Nanobody binding at a surface of a Brevibacillus YolD-like protein

The binder covers a surface where a helix lies beside a pair of strands and their connecting loop. The helix mixes acidic and aromatic side chains, while the strands offer hydrophobic groups and arginines. The target is a YolD-like family protein from Brevibacillus, and the binder is a nanobody that meets it with the loops CDR1, CDR2 and CDR3.

Target sequence: MNADEGLAERPVVDEIDYDENCFRIYDATQYDYAISVTWFREISAGRGVFETAWGSVKQIDADERRFLLVSDCDSVWIQIEDVVRVTKSYTG

Starting nanobody: EVQLVESGGGLVQAGGSLGLSCSASGLTFSIILMGWYRQAPGKQREFVARIFRSGSTDYADTVKGRFTISRDNAKNTVYLQMNSLKPEDTAVYYCSSFLDFAGVYWGQGTLVTVSS

Predicted starting complex, target first:
């Protein structure tokens, strides 16, 4: 097994996608619906893995630029700069 | 420090038109999007329209084809052109601004009354 085989480079998220991600996180706090978030978790200098979790956004920490994603069993703080994609659980 | 000031509200007859504006002032982070919400008496605040700094727009189904949102990035101002107004459009219209994950800001609201 190659130890580095699962590691990826930190992705580049363009401004349009970044703005959409930020909006979707904000919107989820306003209307209390679940979202699916994929983010990059750095393991080694600029390289890492992608994580995906589903949940509700329960807290935004503007000073640390992170939000708390909460599911039935877990919660995780995610840095906004690490977010790659946000998708809705509902289509309204 | 960040302030949003709406203007342009008033009384208008059904079928008429009205333009709203909202100017942002104060030291700002990047304004990712600006938008309009409205709240009729006895109802929950509802989304009307939003515009991203890229120029991309979204509208509520109830206003599509009748309302147009635009922005002037140089003036940090958003506009809402409302055409073919109906009595159901009567509400207090609130401007909102989302700054680069630093916070959401709201104006004080401007009343739009559409008489039949």

Residues are numbered sequentially along each chain, not by an antibody scheme. All structures here are computed models, and all effects on binding are predicted from them rather than measured. Each design is made from, and compared with, the best design so far, initially the starting nanobody.

1. Upon Arg53Pro in CDR2, the complex is predicted to form far less readily. The binder's Arg53 lies against Glu15 and Asp19 of the target helix and forms salt bridges with them. Proline has neither the charge nor the reach for this, and it also constrains the backbone; any of these could explain the loss. The variant cannot be placed reliably on the target, so its contacts are unknown.

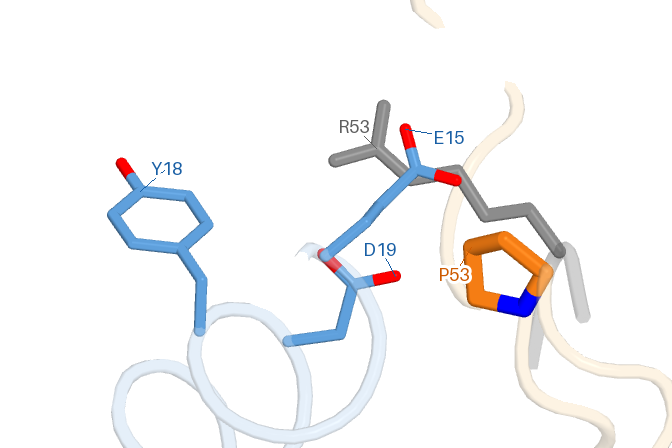
Arg53Pro laid onto the earlier pose, with the old side chain gray, the new one orange, and target Glu15, Tyr18 and Asp19 blue. In every panel, a dashed line is a polar contact in that particular model; the text goes by what most predictions agree on, which may be fewer bonds.

2. Computed against the best design so far, Ile32Leu with Leu33Pro is negative for binding. These CDR1 neighbours rest on the target helix, Ile32 on its Asp19 and Cys22, and Leu33 on its Phe23. Leucine moves a side-chain branch, while proline removes bulk and a backbone hydrogen-bond donor. No dependable pose emerges, and the two effects cannot be separated.

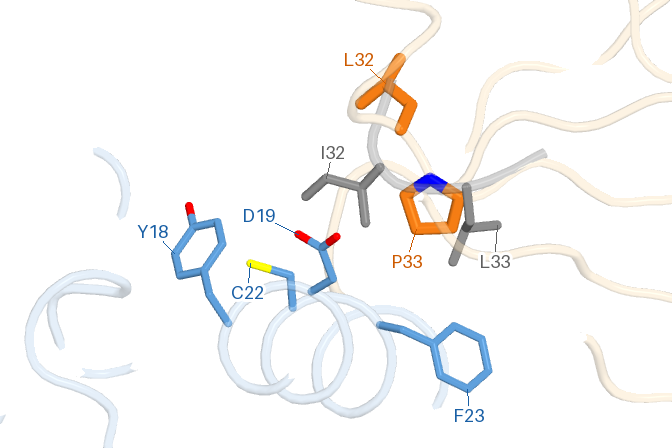
Ile32Leu and Leu33Pro laid onto the earlier pose, beside target Asp19, Cys22 and Phe23.

3. For Ile32Val with Phe52Leu, the prediction is far worse binding. The binder's Phe52, in CDR2, covers target Asp19 and Phe23, next to the patch under Ile32. Both replacements stay hydrophobic but are smaller, so a looser fit on the helix is plausible, although the modelled placement is too uncertain to show it.

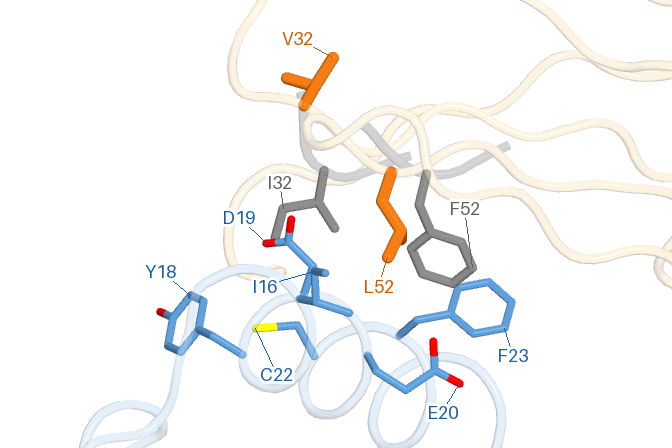
Ile32Val and Phe52Leu near target Asp19, Cys22 and Phe23.

4. With Ile32Val alone, the complex is expected to form less readily. Valine keeps isoleucine's branching but is a carbon shorter, which may weaken packing on target Asp19 and Cys22; no reliable pose confirms this. The loss is smaller than in design 3, suggesting that Phe52Leu does additional harm there.

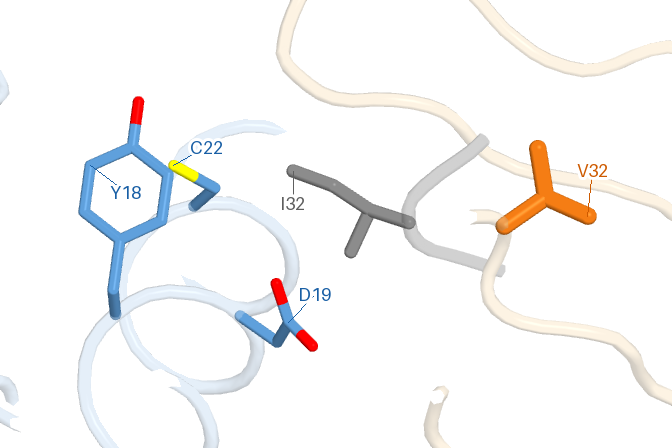
Ile32Val beside target Tyr18, Asp19 and Cys22.

5. The computed outcome of Ile32His with Phe101Gln is strongly negative for binding. In CDR3, Phe101 nestles among target Ile60, Arg65, Arg66, Phe67 and Ile80, mostly on the strands. Glutamine offers a polar amide in place of that ring, while histidine brings a polar ring to the binder's contact with target Asp19 and Cys22. Hydrophobic packing may suffer at both sites, but the new contacts are unresolved.

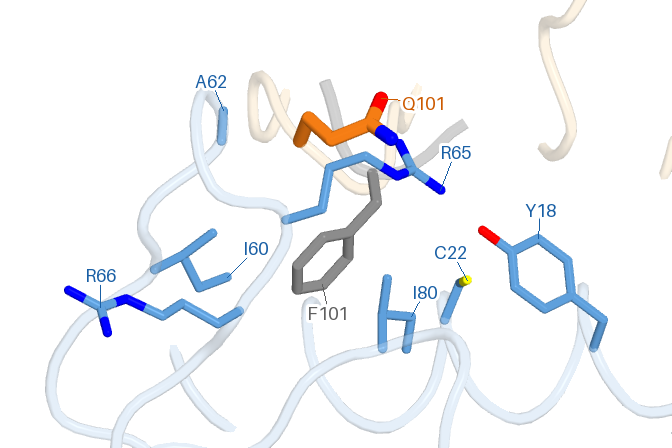
Phe101Gln laid onto the earlier pose, among target Ile60, Arg65, Arg66 and Ile80.

6. For Arg53Val with Asp100Ser, the predicted call is far worse. The binder's Asp100, in CDR3, hydrogen-bonds to target Tyr18 and holds target Arg65 through a salt bridge and a backbone hydrogen bond. Serine removes that negative charge, and valine removes the positive one facing target Glu15 and Asp19. Lost charge pairing is a likely cause, though the variant has no trustworthy pose.

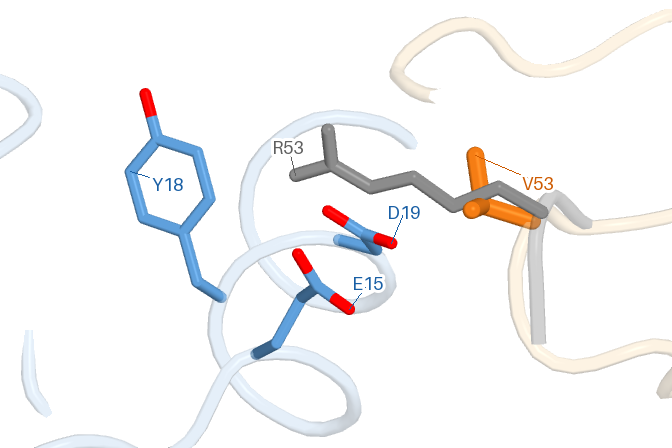
Arg53Val laid onto the earlier pose, beside target Glu15, Tyr18 and Asp19.

7. Upon Leu33Asn and Phe98Leu, the modelled complex forms far less readily. Before the change, the binder's Leu33 meets target Phe23, and Phe98 in CDR3 meets target Cys22 and Tyr26. Asparagine makes the first position polar, whereas leucine leaves the second hydrophobic but smaller. With the variant's placement uncertain, this design cannot assign the loss to either.

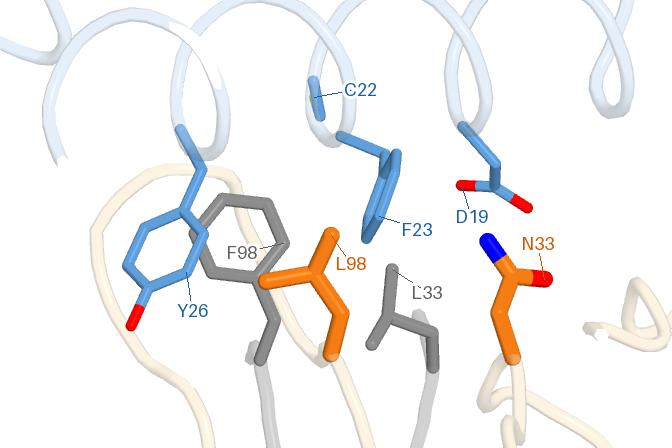
Leu33Asn and Phe98Leu near target Cys22, Phe23 and Tyr26.

8. Arg53Glu is computed to be strongly negative for binding. It reverses the charge that pairs with target Glu15 and Asp19. No convincing pose results, but repulsion between carboxylates is the natural inference. Unlike proline, glutamate imposes no unusual backbone constraint, so this result points more directly to the side chain.

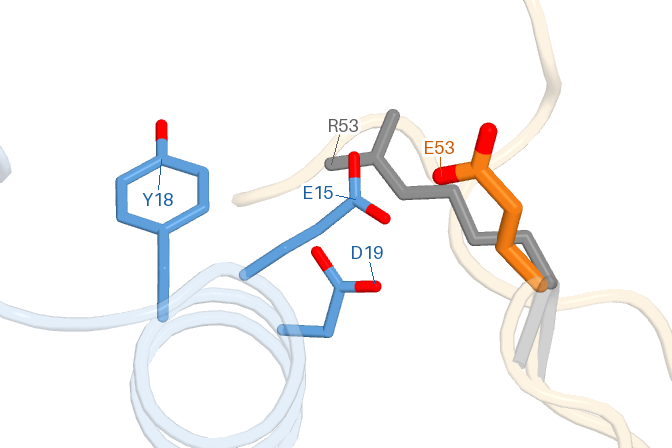
Arg53Glu laid onto the earlier pose, facing target Glu15, Tyr18 and Asp19.

9. For Arg50His with Ser56Arg, both in CDR2, the prediction is better binding. His50 keeps the contact that arginine makes with target Phe23. Ser56 has no consistent partner, but Arg56 reaches target Glu20 and forms a salt bridge. Extending charge pairing along the acidic helix is a plausible source of the gain, although neither replacement is tested alone. Both are carried forward in the new best design so far.

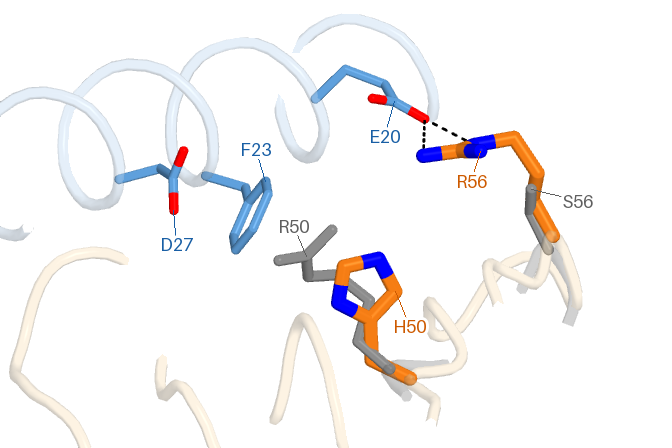
Arg50His and Ser56Arg with target Glu20, Phe23 and Asp27.

10. After Ser54Asn and Phe101Glu, the complex is predicted to form far less readily. Ser54 in CDR2 only grazes target Ile16, whereas Phe101 fills the site around target Ile60 and Ile80. Burying a carboxylate there is probably costly, even with target arginines nearby. The variant's contacts are unknown, however, and Ser54Asn may contribute.

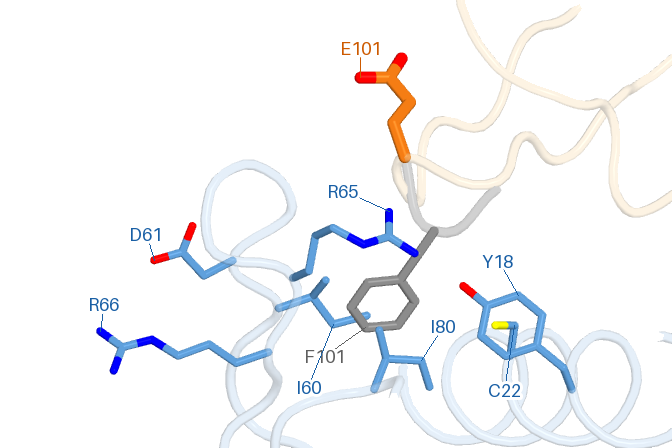
Phe101Glu laid onto the earlier pose, among target Ile60, Asp61, Arg65, Arg66 and Ile80.

11. Computed against the best design so far, Ile32Ala with Arg56Ala is strongly negative for binding. A methyl group is probably too short to replace isoleucine against target Asp19 and Cys22, and it cannot form arginine's salt bridge with target Glu20. The result agrees with designs 4 and 9, but it yields no settled pose and does not show how the loss divides.

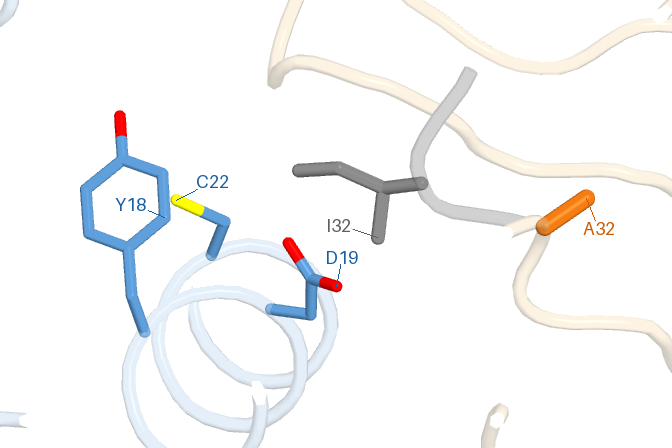
Ile32Ala beside target Tyr18, Asp19 and Cys22.

12. For Gly103Arg in CDR3, the predicted call is better. Glycine makes no lasting contact, while arginine brushes Ala62 in the target loop, and the binder's Ala102 now settles against Ala62 too. Meanwhile, the binder's Asp100 loses packing on target Tyr18 and its backbone hydrogen bond to target Arg65. CDR3 appears to shift, but this mixed exchange does not clearly explain the gain. Arg103 joins the best design so far.

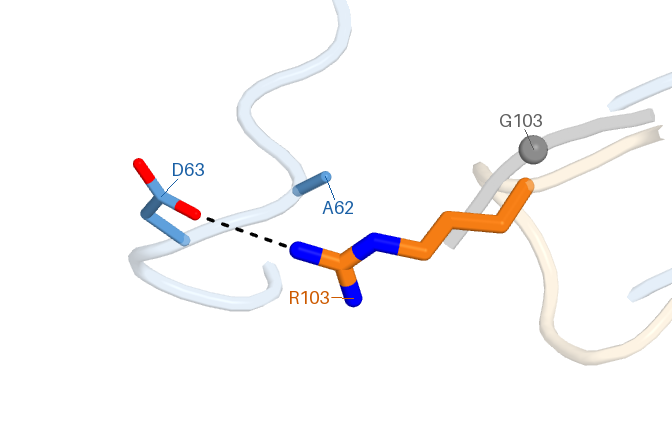
Gly103Arg near target Ala62 and Asp63.

13. Upon Arg53Gln, the complex is expected to form less readily. Glutamine still reaches target Glu15 and Asp19, but with hydrogen bonds in place of salt bridges. A neutral donor seems to be a partial substitute: the penalty is milder than those of proline and glutamate in the starting nanobody, yet this acidic patch apparently prefers a positive charge.

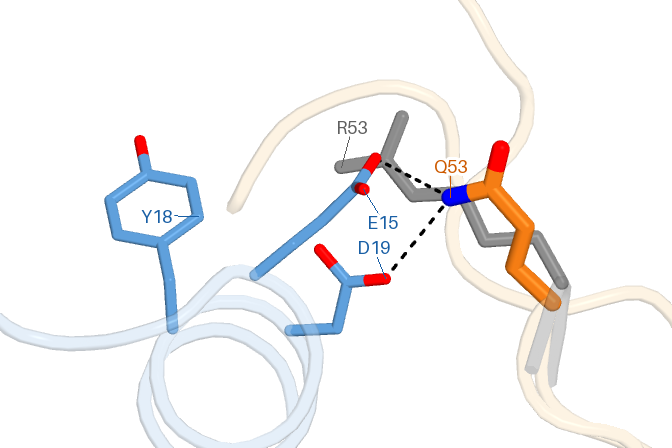
Arg53Gln with target Glu15, Tyr18 and Asp19.

14. The computed effect of Ile32Leu with Leu33Phe is negative for binding. Leu32 retains target Asp19 and Cys22 and adds Tyr18, while Phe33 stays on target Phe23. Elsewhere, the binder's Arg103 gains packing on target Ala62, but its Phe98 loses a contact with target Phe23. The larger ring at 33 may crowd that part of the helix, though Ile32Leu, also present in design 2, could be responsible. Added contacts need not mean a better fit.

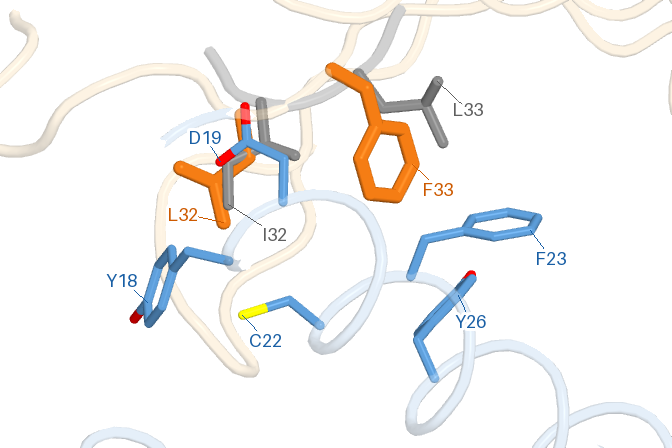
Ile32Leu and Leu33Phe against target Tyr18, Asp19, Cys22, Phe23 and Tyr26.

15. For Phe52Ile, the prediction is far worse binding. In the best design so far, Phe52 spreads across target Asp19, Glu20 and Phe23. Isoleucine only skims the acidic residues and loses Phe23 altogether. Together with the leucine in design 3, this suggests that the position needs a broad, flat ring as well as hydrophobicity.

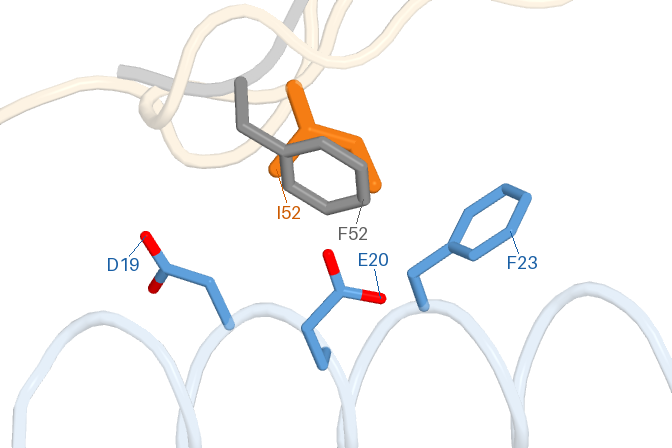
Phe52Ile beside target Asp19, Glu20 and Phe23.

16. With Phe101Tyr and Ala102Gly, the modelled complex forms less readily. Tyr101 stays in the site on the target strands, losing Cys22, gaining Asp61, Ala62 and Phe67, and hydrogen-bonding to the backbone of Arg66 and Phe67. Gly102 gives up alanine's packing on target Ala62 and makes only glancing contact with target Tyr26. The new bonds may not repay the cost of stripping water from the hydroxyl, or glycine may loosen CDR3; the contacts do not decide the matter.

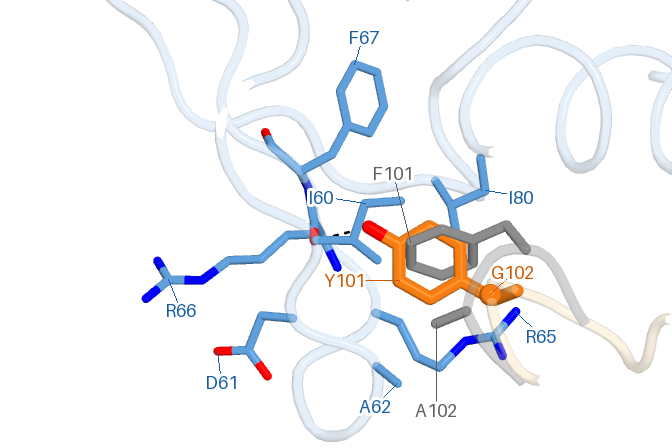
Phe101Tyr and Ala102Gly among target Ile60, Ala62, Arg66 and Phe67.

17. Phe29Ser with Phe98Leu is computed to be positive for binding. Position 29, in CDR1, has no regular target contact before or after. Leu98 keeps target Phe23 and Tyr26 but leaves Cys22, and the binder's Arg103 gains packing on target Ala62. These small shifts do not readily explain the gain, and neither replacement can be credited alone. Since leucine is acceptable at 98 here, Leu33Asn becomes the likelier cause of the loss in design 7, although the backgrounds differ. Ser29 and Leu98 are both kept.

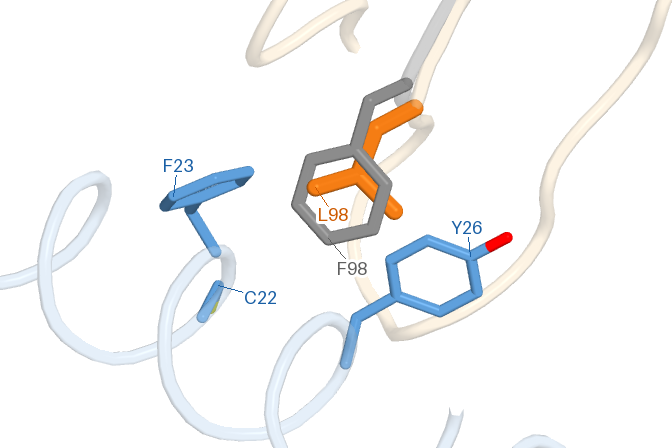
Phe98Leu beside target Cys22, Phe23 and Tyr26.

18. For Arg53Tyr with Asp100Gln, the predicted call is far worse. Tyr53 scarcely reaches target Asp19, and the salt bridges to it and Glu15 disappear. Gln100 still leans on target Tyr18 and finds a hydrogen bond to Asp19, but it lacks aspartate's hydrogen bond to Tyr18 and salt bridge with target Arg65. As in design 6, neutralizing both positions seems to cost more than uncharged contacts can recover.

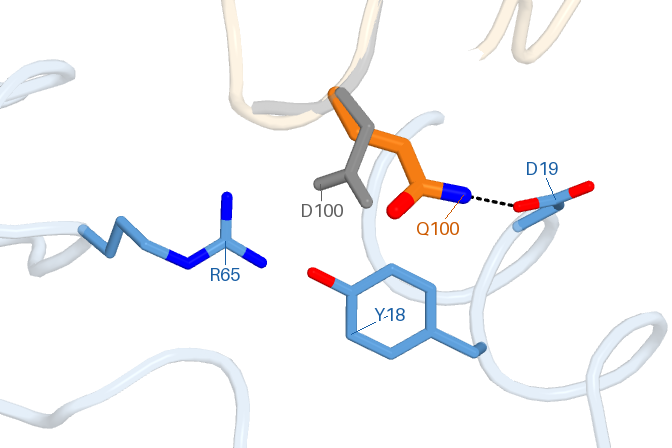
Asp100Gln with target Tyr18, Asp19 and Arg65.

The best design overall is design 17, which carries Phe29Ser, Arg50His, Ser56Arg, Phe98Leu and Gly103Arg. It is predicted to bind far better than the starting nanobody, and its interface is modelled with confidence.

Final nanobody: EVQLVESGGGLVQAGGSLGLSCSASGLTSSIILMGWYRQAPGKQREFVAHIFRSGRTDYADTVKGRFTISRDNAKNTVYLQMNSLKPEDTAVYYCSSLLDFARVYWGQGTLVTVSS

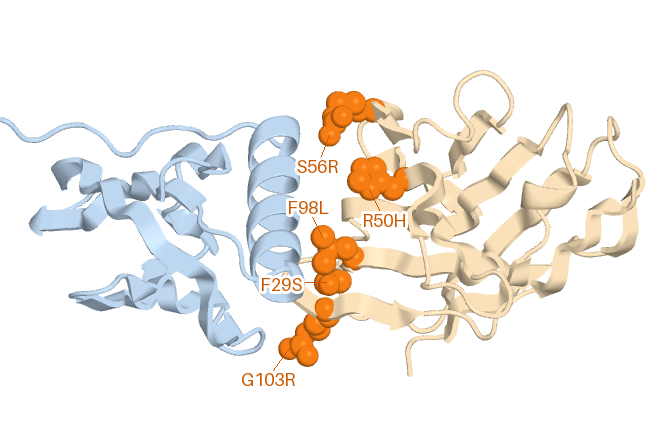
The whole final complex, with the target pale blue, the binder pale orange, and side chains that differ from the start as orange spheres.

The predictions favor a binder that matches this target's charges locally. On the acidic helix, that means Arg53 against target Glu15 and Asp19, and Arg56 against target Glu20. In CDR3, it means Asp100 between target Tyr18 and Arg65, and Arg103 at the target loop, where in the final model it rests on Ala62 and forms a salt bridge with Asp63.

They also favor closely fitted packing. The binder's Ile32 suits target Asp19 and Cys22, the ring of Phe52 spans target Asp19, Glu20 and Phe23, and Phe101 occupies the site around target Ile60 and Ile80, with Ala102 alongside. The binder's Leu33, His50, Leu98 and Val104 together cover target Phe23 and Tyr26.

The clearest things to avoid, by these predictions, are removing or reversing the positive charge at binder position 53, trading the ring at 52 for an aliphatic side chain, and shortening the side chain at 32. Paired replacements also argue, less directly, against more polar residues at 101, neutral ones at 100, and departures from leucine at 33.